# Substitutions in a nanobody against a Thermococcus DUF3783 protein

The target was a DUF3783 domain-containing protein from Thermococcus: MILVIGFEKEEFFKLKNILSEFKIYGVPEYCRDWVVEEVIEKAPSFKANTNWHWRKFILMHGIPNEKVKEVMKRIKLLGIPDVIFATTTPTSLTWKLEDLLNELIREDEYFRKLKEEKQKMNTFYLKIRKD

The starting binder was a 122-residue nanobody: QVQLVETGGGLVQPGGSLRLSCTASGYSISRFAMNWVRQAPGKGLEWLSGINSDGSKIYYVDSVKGRFTISRDNAKNTLYLQMNSLQPDDTAVYFCAREMLIFSEGYRPAYWGQGTQVTVSS

A model of the two together, with the target as the first chain:
């Protein structure tokens, strides 16, 4: 099951087309304070406008790791920037959706900083070798 | 190198209390959600409790609510589990864990400690 948040209507249509073999659902804003497990349970019944969050999320539940990698590759080919990819965990299933989304943003910012520091370090080493 | 080390386990009588500690090295726990998990003899892993990065949101499985209290001291890089009203079915190896909520290819999302044994017996 794939849950999507923060996508425009045309983006969500593209996601459904490229992920047609997966159960994919948009999550409406009224789920903001729901427990994630409840969101997953009720997702097939949603009539969803997902474009209510300033960040874009792809939440994957019960999908094998090899298929998770395939989903990520397909979505990245759409060229939609700044998408956060996550899988549910025993911990995240018990959280309110809003709390999970906020924690995902904190993790994304941390990993962006780590990636930037690695790139600065590699550039620094290249400068030293040329000198 | 990332390490998580659990301490504070031992033998306790029914109704007793223990406080487990988990000290991290090689990274700061202040950036991550942290969890307590246990494995009883011959059983699978059971998630018990989680706490978010700044400690403002705390979660428990129903079987431990009111008896167990998770807390963190980010300045000491340490996670705690206060266990009260212990019963024989709480006997297990207890692990602290860092789980990654974001999926990243080639990155291992979780680190586990070696565990600490808790035995509740009369």
């Amino acid at each position: 099951m794939i849950l999507v948040i923060g996508f425009e209507k045309e983006e969500f249509f593209k996601l459904k087309n490229i992920l047609s073999e997966f159960k994919i659902y948009g999550v409406p804003e009224y789920c903001r304070d729901w427990v994630v497990e409840e969101v997953i349970e009720k997702a097939p019944s949603f009539k969803a406008n997902t474009n209510w969050h300033w960040r874009k999320f792809i939440l994957m539940h019960g999908i094998p790791n090899e298929k998770v990698k395939e989903v990520m590759k397909r979505i990245k080919l759409l060229g939609i920037p700044d998408v956060i990819f996550a899988t549910t965990t025993p911990t995240s299933l018990t959280w309110k959706l809003e709390d999970l989304l906020n924690e995902l943003i904190r993790e994304d910012e941390y990993f962006r900083k780590l990636k930037e520091e690695k790139q600065k370090m590699n550039t620094f080493y290249l400068k030293i070798r040329k000198d | 190198q990332v390490q998580l080390v659990e301490t504070g386990g031992g033998l306790v009588q029914p109704g007793g209390s223990l406080r487990l500690s988990c000290t991290a090295s090689g990274y700061s726990i202040s950036r991550f959600a942290m969890n307590w998990v246990r494995q009883a003899p011959g059983k699978g892993l059971e998630w018990l409790s989680g706490i978010n990065s700044d400690g403002s949101k705390i979660y428990y499985v129903d079987s431990v609510k009111g008896r167990f209290t998770i807390s963190r001291d980010n300045a000491k890089n340490t996670l705690y589990l206060q266990m009260n009203s212990l019963q024989p079915d709480d006997t297990a190896v207890y692990f602290c864990a860092r789980e990654m909520l974001i999926f990243s290819e080639g990155y291992r999302p979780a680190y586990w400690g070696q565990g600490t044994q808790v035995t509740v017996s009369s």

The site combined a target strand, Ile84 to Thr87, with helices bearing Val68, Met72, Glu103, Glu107 and Phe111. Loops added Thr89, Trp95 and a largely hydrophobic stretch from Phe124 to Leu126.

All structures, and all gains, losses and ties, were computed rather than measured. Numbering runs sequentially along each chain, without an antibody scheme. Each mutant was made from the best nanobody so far, called the parent.

## 1. Binder Leu101 and Ile102

Changing leucine 101 to tryptophan and isoleucine 102 to histidine left the ranking about level. Both put aromatic rings in place of aliphatic side chains in CDR3, but neither the starting design nor the mutant could be placed reliably on the target. The starting design remained the parent.

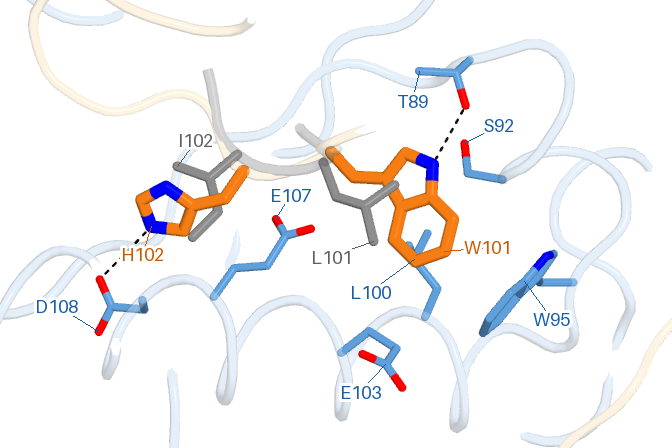
Leucine 101 to tryptophan and isoleucine 102 to histidine, with old side chains in gray, new ones in orange and target residues, including Trp95 and Glu107, in blue. These views use one predicted model apiece and draw its polar contacts as dashes; only those that persist from model to model count as bonds in the text.

## 2. Binder Ile29

Isoleucine 29 to methionine, in CDR1, scored about the same as the parent. A branched hydrophobic side chain became a more flexible one, and the binding mode stayed undefined.

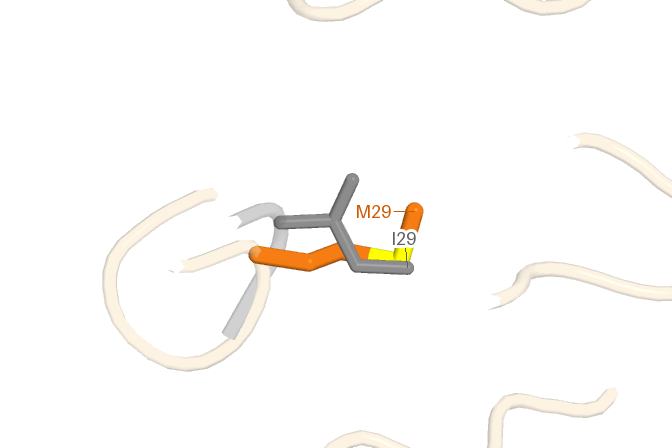
Isoleucine 29 to methionine, with no target residue near enough to draw.

## 3. Binder Lys57 and Arg108

The calculation was largely indifferent to lysine 57 to asparagine in CDR2 combined with arginine 108 to glutamate in CDR3. Removing two positive charges and adding a negative one produced no trustworthy complex.

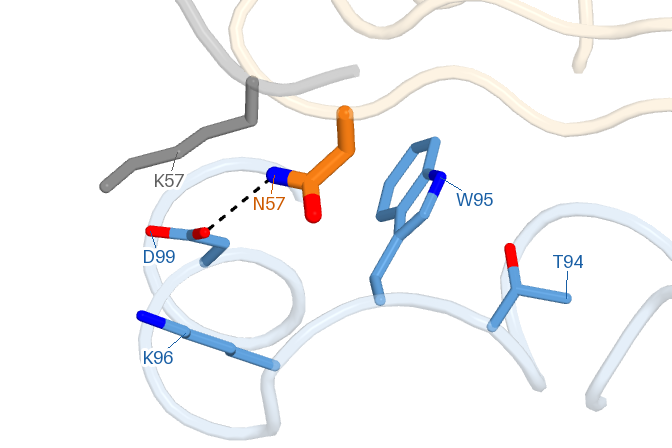
Lysine 57 to asparagine, with target Trp95, Lys96 and Asp99.

## 4. Binder Tyr107

With tyrosine 107 to histidine, predicted affinity was essentially unchanged. The CDR3 ring became smaller and more polar, but the docking remained too uncertain to assign it partners.

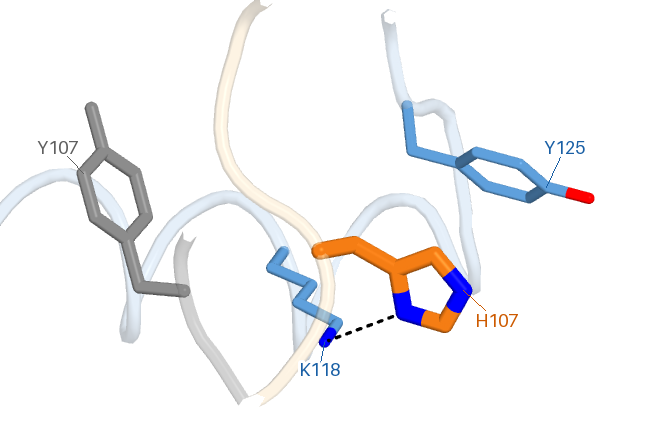
Tyrosine 107 to histidine, with target Lys118 and Tyr125 and the parent superposed on the mutant's pose.

## 5. Binder Tyr59 and Glu99

Tyrosine 59 to phenylalanine together with glutamate 99 to arginine ranked lower than the parent. The first removed a CDR2 hydroxyl and the second reversed a CDR3 charge. Without a dependable structure for either design, no contact explained the loss.

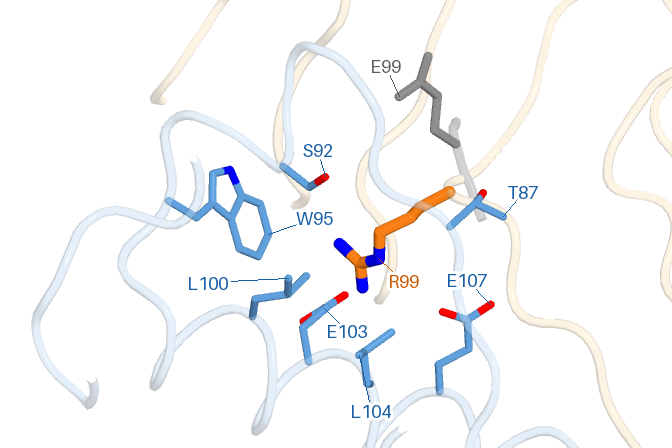
Glutamate 99 to arginine, with target Trp95, Glu103 and Glu107.

## 6. Binder Lys57 and Tyr107

A mutant carrying lysine 57 to serine and tyrosine 107 to aspartate roughly tied with the parent. Both side chains shrank and the net charge became more negative, yet the nanobody still found no settled orientation.

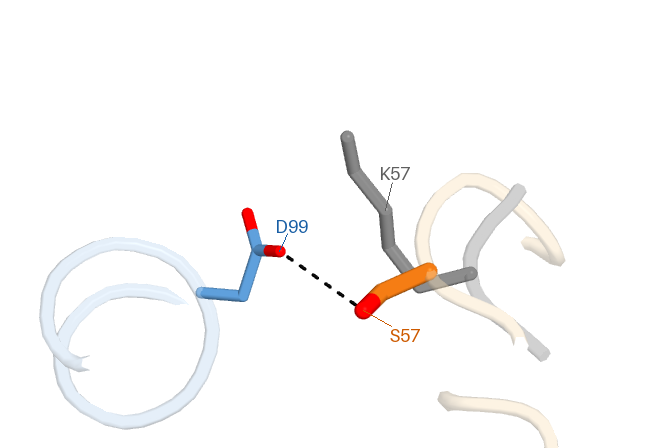
Lysine 57 to serine, with target Asp99.

## 7. Binder Asp54

Aspartate 54 to tryptophan made no appreciable difference to the ranking. An exposed indole can anchor an interface, but this one in CDR2 did not yield a convincing complex.

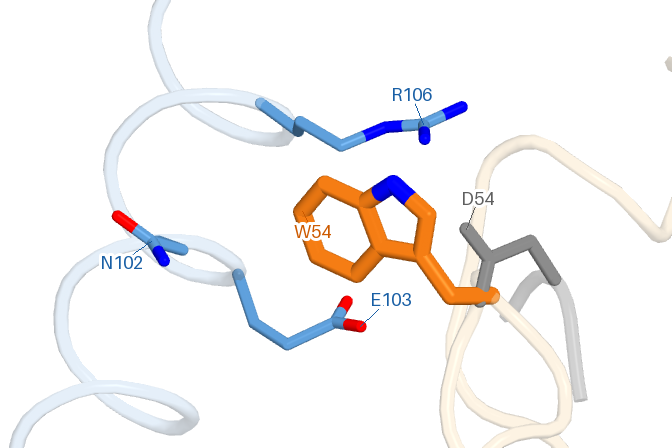
Aspartate 54 to tryptophan, with target Asn102, Glu103 and Arg106.

## 8. Binder Asn35 and Glu105

Asparagine 35 to arginine in CDR1, paired with glutamate 105 to glutamine in CDR3, scored on a par with the parent. Making the nanobody more positive left its placement just as uncertain as making it more negative had.

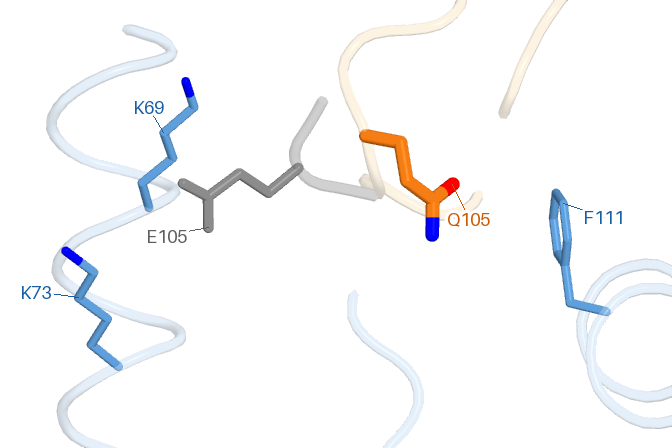
Glutamate 105 to glutamine, with target Lys69, Lys73 and Phe111.

## 9. Binder Glu99

Glutamate 99 to histidine was disfavored by the calculation. There were no reliable contacts to interpret, but two mutants lacking this glutamate had now lost ground, suggesting that its charge or shape was useful.

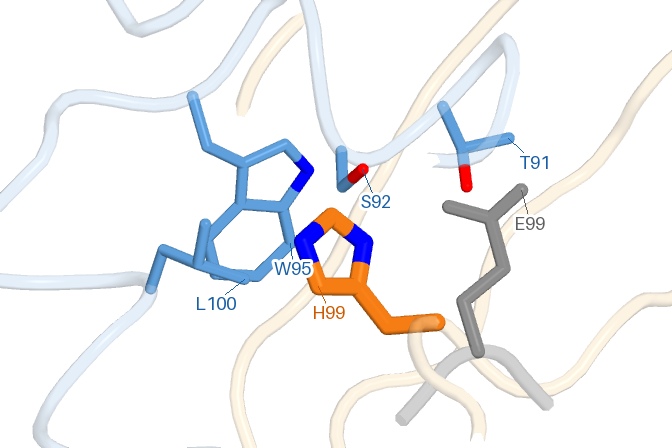
Glutamate 99 to histidine, with target Thr91, Ser92 and Trp95 and the parent superposed on the mutant's pose.

## 10. Binder Asn52

Asparagine 52 to aspartate, in CDR2, ranked far higher and became the parent. For the first time the nanobody adopted a well-defined position on the target. Yet its Asp52, a carboxylate replacing an amide of similar size, had no consistent target partner, so direct contacts did not explain the gain.

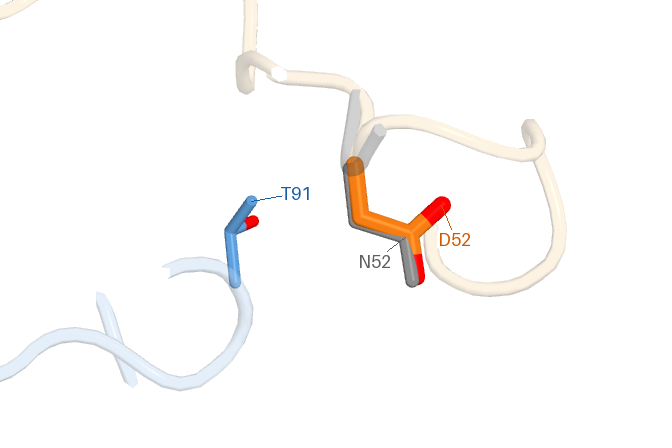
Asparagine 52 to aspartate, with target Thr91 and the parent superposed on the mutant's pose.

## 11. Binder Glu99

On the Asp52 parent, glutamate 99 to arginine ranked far worse. The glutamate had only grazed target Thr89, but with arginine the defined binding mode disappeared. So light a contact hardly accounted for that. Taken with the histidine mutant, the result suggested that this position needed an acid or had little tolerance for bulkier groups.

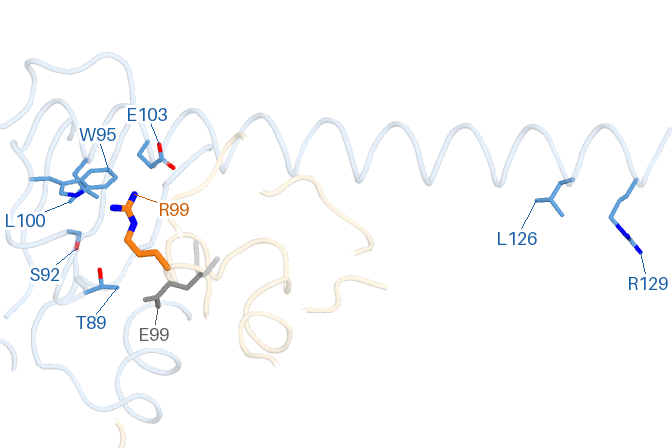
Glutamate 99 to arginine, with target Thr89, Glu103 and Arg129.

## 12. Binder Asp52 and Arg108

Predicted affinity was far lower with aspartate 52 to alanine and arginine 108 to asparagine, and the complex again became ill-defined. Binder Arg108 had hydrogen-bonded to target Thr87 and lain against Thr89, which the shorter asparagine might not reach. However, the mutant also gave up Asp52, so neither substitution could be blamed alone.

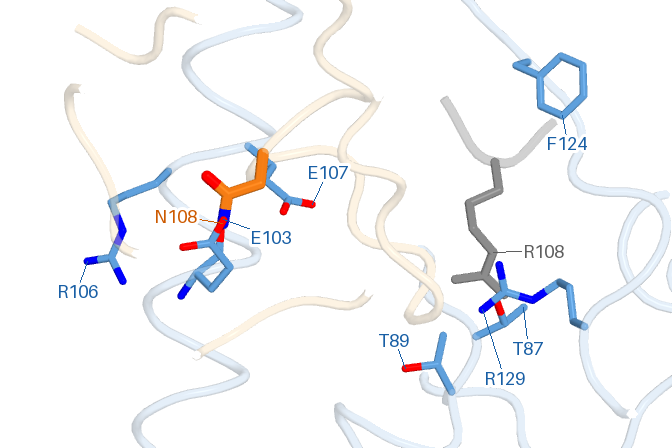
Arginine 108 to asparagine, with target Thr87 and Thr89 and the mutant superposed on the parent's pose.

## 13. Binder Asn35

Asparagine 35 to phenylalanine scored above the parent and was carried forward with Asp52. Where the amide had only brushed target Leu126, the ring packed against it, plausibly a better match for an aliphatic side chain. Binder Glu99 also settled against target Thr91.

In exchange, binder Arg31 lost a backbone hydrogen bond to target Trp95, and binder Leu101 and Ile102 lost packing against target Ser92 and Phe111, respectively.

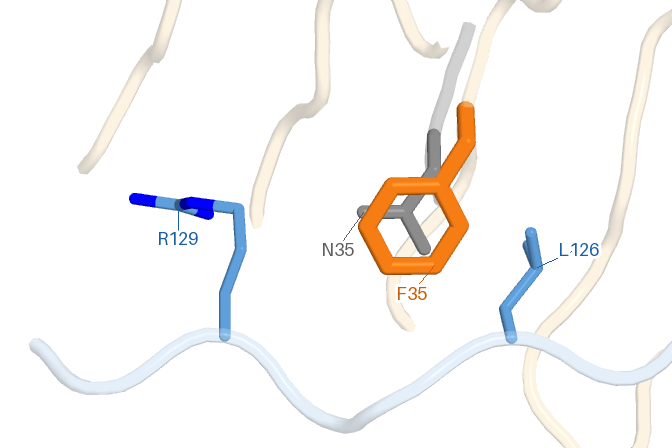
Asparagine 35 to phenylalanine, with target Leu126 and Arg129.

## 14. Binder Arg31 and Tyr59

Arginine 31 to tyrosine with tyrosine 59 to tryptophan scored below the parent. In CDR1, Tyr31 still rested on target Trp95 but could not replace arginine's salt bridge to target Asp99. Position 59 had no lasting target contact with either ring, making the lost ion pair the likelier cause, though it was not isolated.

Elsewhere, target Thr91 traded its hydrogen bond and packing with binder Glu99 for similar contacts with binder Ser53. Binder Leu101 left target Leu100, while binder Met100 reached target Tyr110.

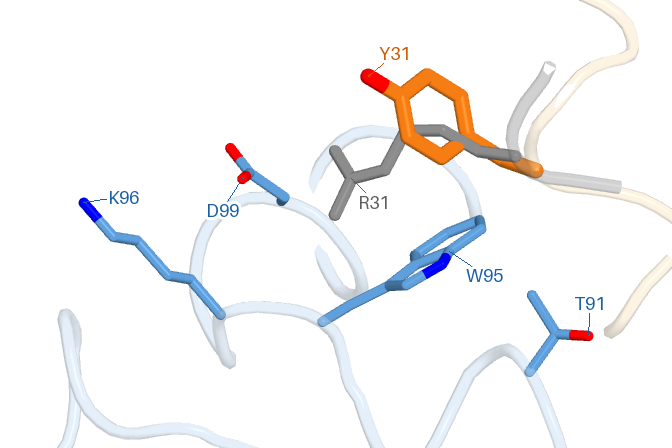
Arginine 31 to tyrosine, with target Thr91, Trp95 and Asp99.

## 15. Binder Arg31 and Ile102

Combining arginine 31 to tyrosine with isoleucine 102 to arginine ranked far lower. Binder Tyr31 lacked the salt bridge to target Asp99 and now only skimmed Thr91 and Trp95. Binder Arg102 formed a salt bridge with target Asp108 but gave up isoleucine's packing against Ile84, and binder Glu99 no longer packed against target Thr91. Both CDR1 and CDR3 therefore appeared compromised.

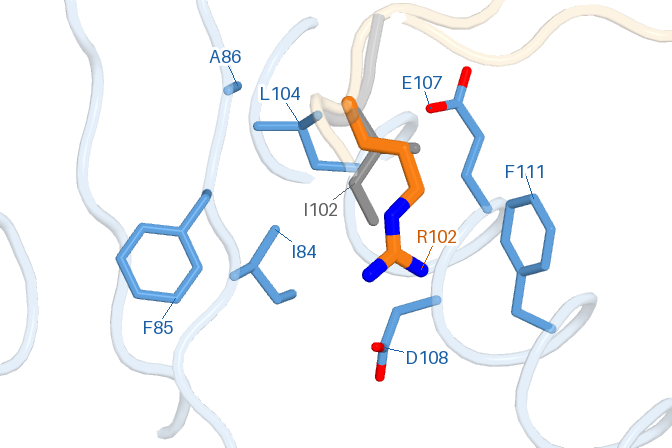
Isoleucine 102 to arginine, with target Ile84, Glu107 and Asp108.

## 16. Binder Ile102

Isoleucine 102 to arginine alone ranked worse, though less severely than the double mutant, which implied that Tyr31 had added a cost there. The arginine kept the backbone hydrogen bond to target Glu107, paired with Asp108 and lay against Phe111, while binder Met100 gained contact with target Tyr110.

Packing against target Ile84 was again missing. A compact hydrophobic contact was probably worth more here than an ion pair, whose charges must shed water to meet.

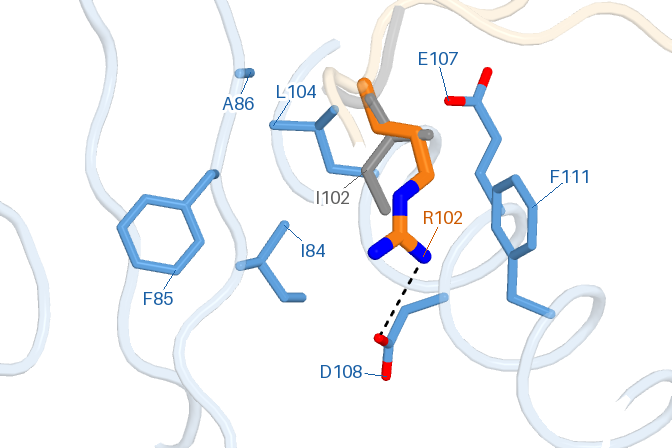
Isoleucine 102 to arginine, with target Ile84, Asp108 and Phe111.

## 17. Binder Leu101 and Phe103

Leucine 101 to phenylalanine with phenylalanine 103 to tyrosine was favored by the calculation, and both joined the parent. Binder Phe101 retained leucine's contacts with target Thr91, Trp95, Leu100 and Glu107, and its broader ring also reached Thr89, Ser92 and Glu103. Binder Tyr103 preserved the old ring's packing and the backbone pairing with target Phe85. It added packing against Phe85 and a hydrogen bond to target Asn65, presumably through its hydroxyl.

The nanobody also shifted. Its Arg31 regained the backbone hydrogen bond to target Trp95, its Ile102 returned to target Phe111, and its Glu99 hydrogen-bonded to target Thr89, while its Phe35 stopped packing against target Leu126. Either substitution, or both, could have driven the gain.

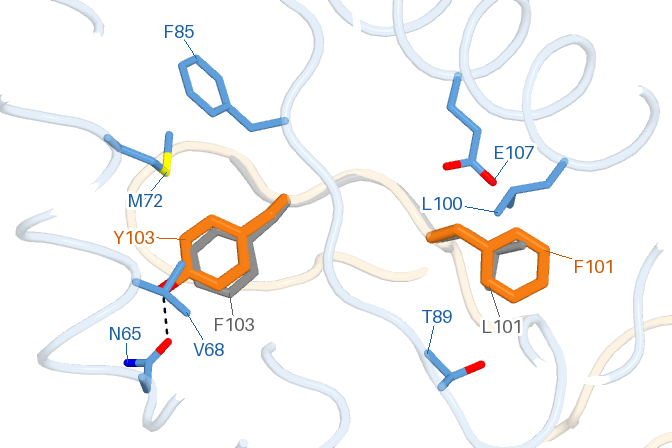
Leucine 101 to phenylalanine and phenylalanine 103 to tyrosine, with target Asn65, Val68, Met72, Phe85 and Leu100.

## 18. Binder Asp52

Reverting aspartate 52 to asparagine left predicted affinity about the same, and the parent was retained. Neither side chain engaged the target consistently. The aspartate that had mattered so much earlier seemed dispensable, perhaps because the later aromatic substitutions now sufficed to hold the binding mode.

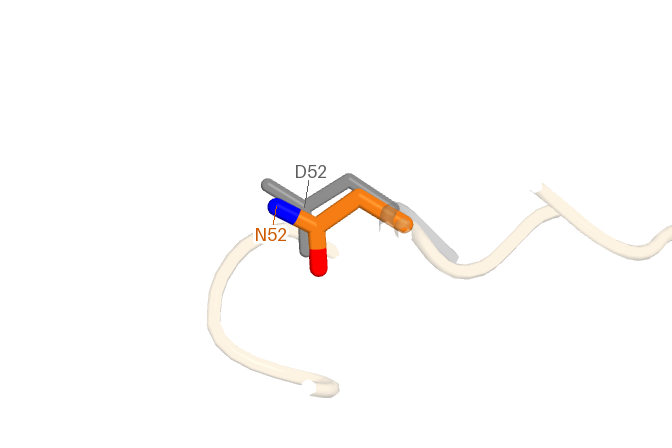
Aspartate 52 to asparagine, with no target residue near enough to draw.

## What the predictions favored

The best design was mutant 17, which carried Phe35, Asp52, Phe101 and Tyr103 and ranked far above the start, with a confidently modelled interface: QVQLVETGGGLVQPGGSLRLSCTASGYSISRFAMFWVRQAPGKGLEWLSGIDSDGSKIYYVDSVKGRFTISRDNAKNTLYLQMNSLQPDDTAVYFCAREMFIYSEGYRPAYWGQGTQVTVSS

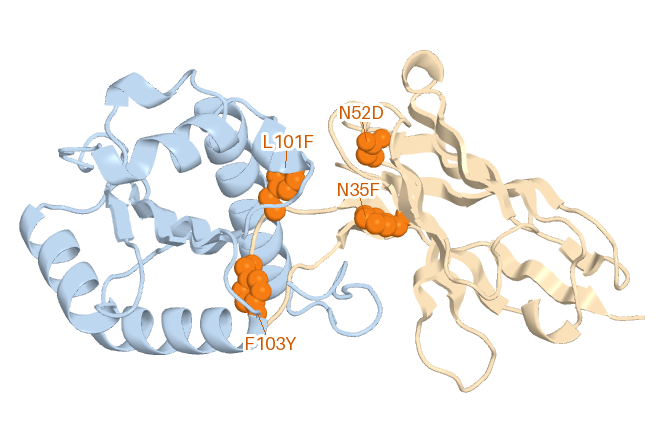
The whole final complex, with the target in pale blue, the binder in pale orange and side chains that differ from the start as orange spheres.

CDR3 carried most of the modelled interface. The predictions favored phenylalanine at binder position 101, against target Trp95 and Leu100, together with tyrosine at 103, over target Val68 and Met72 and within reach of Asn65. Between them they preferred hydrophobic Ile102, facing target Ile84. Backbone hydrogen bonds to target Glu107 and Phe85 fastened this segment.

Charged side chains surrounded it. Binder Arg31 paired with target Asp99, binder Arg98 with target Glu103 and Glu107, and binder Arg108 with target Asp131, while binder Glu99 hydrogen-bonded to target Thr89 and Thr91. The nanobody's Tyr107, Pro109 and framework Trp112 covered the target loop around Tyr125, although Pro109 and Trp112, like Arg98, were never varied.

Binder Phe35 and Asp52 each helped when introduced, but the final contacts did not show why either would still be needed. The predictions argued against replacing binder Glu99 with arginine or histidine, exchanging Arg31 for tyrosine, or trading the hydrophobic packing of Ile102 for an arginine salt bridge.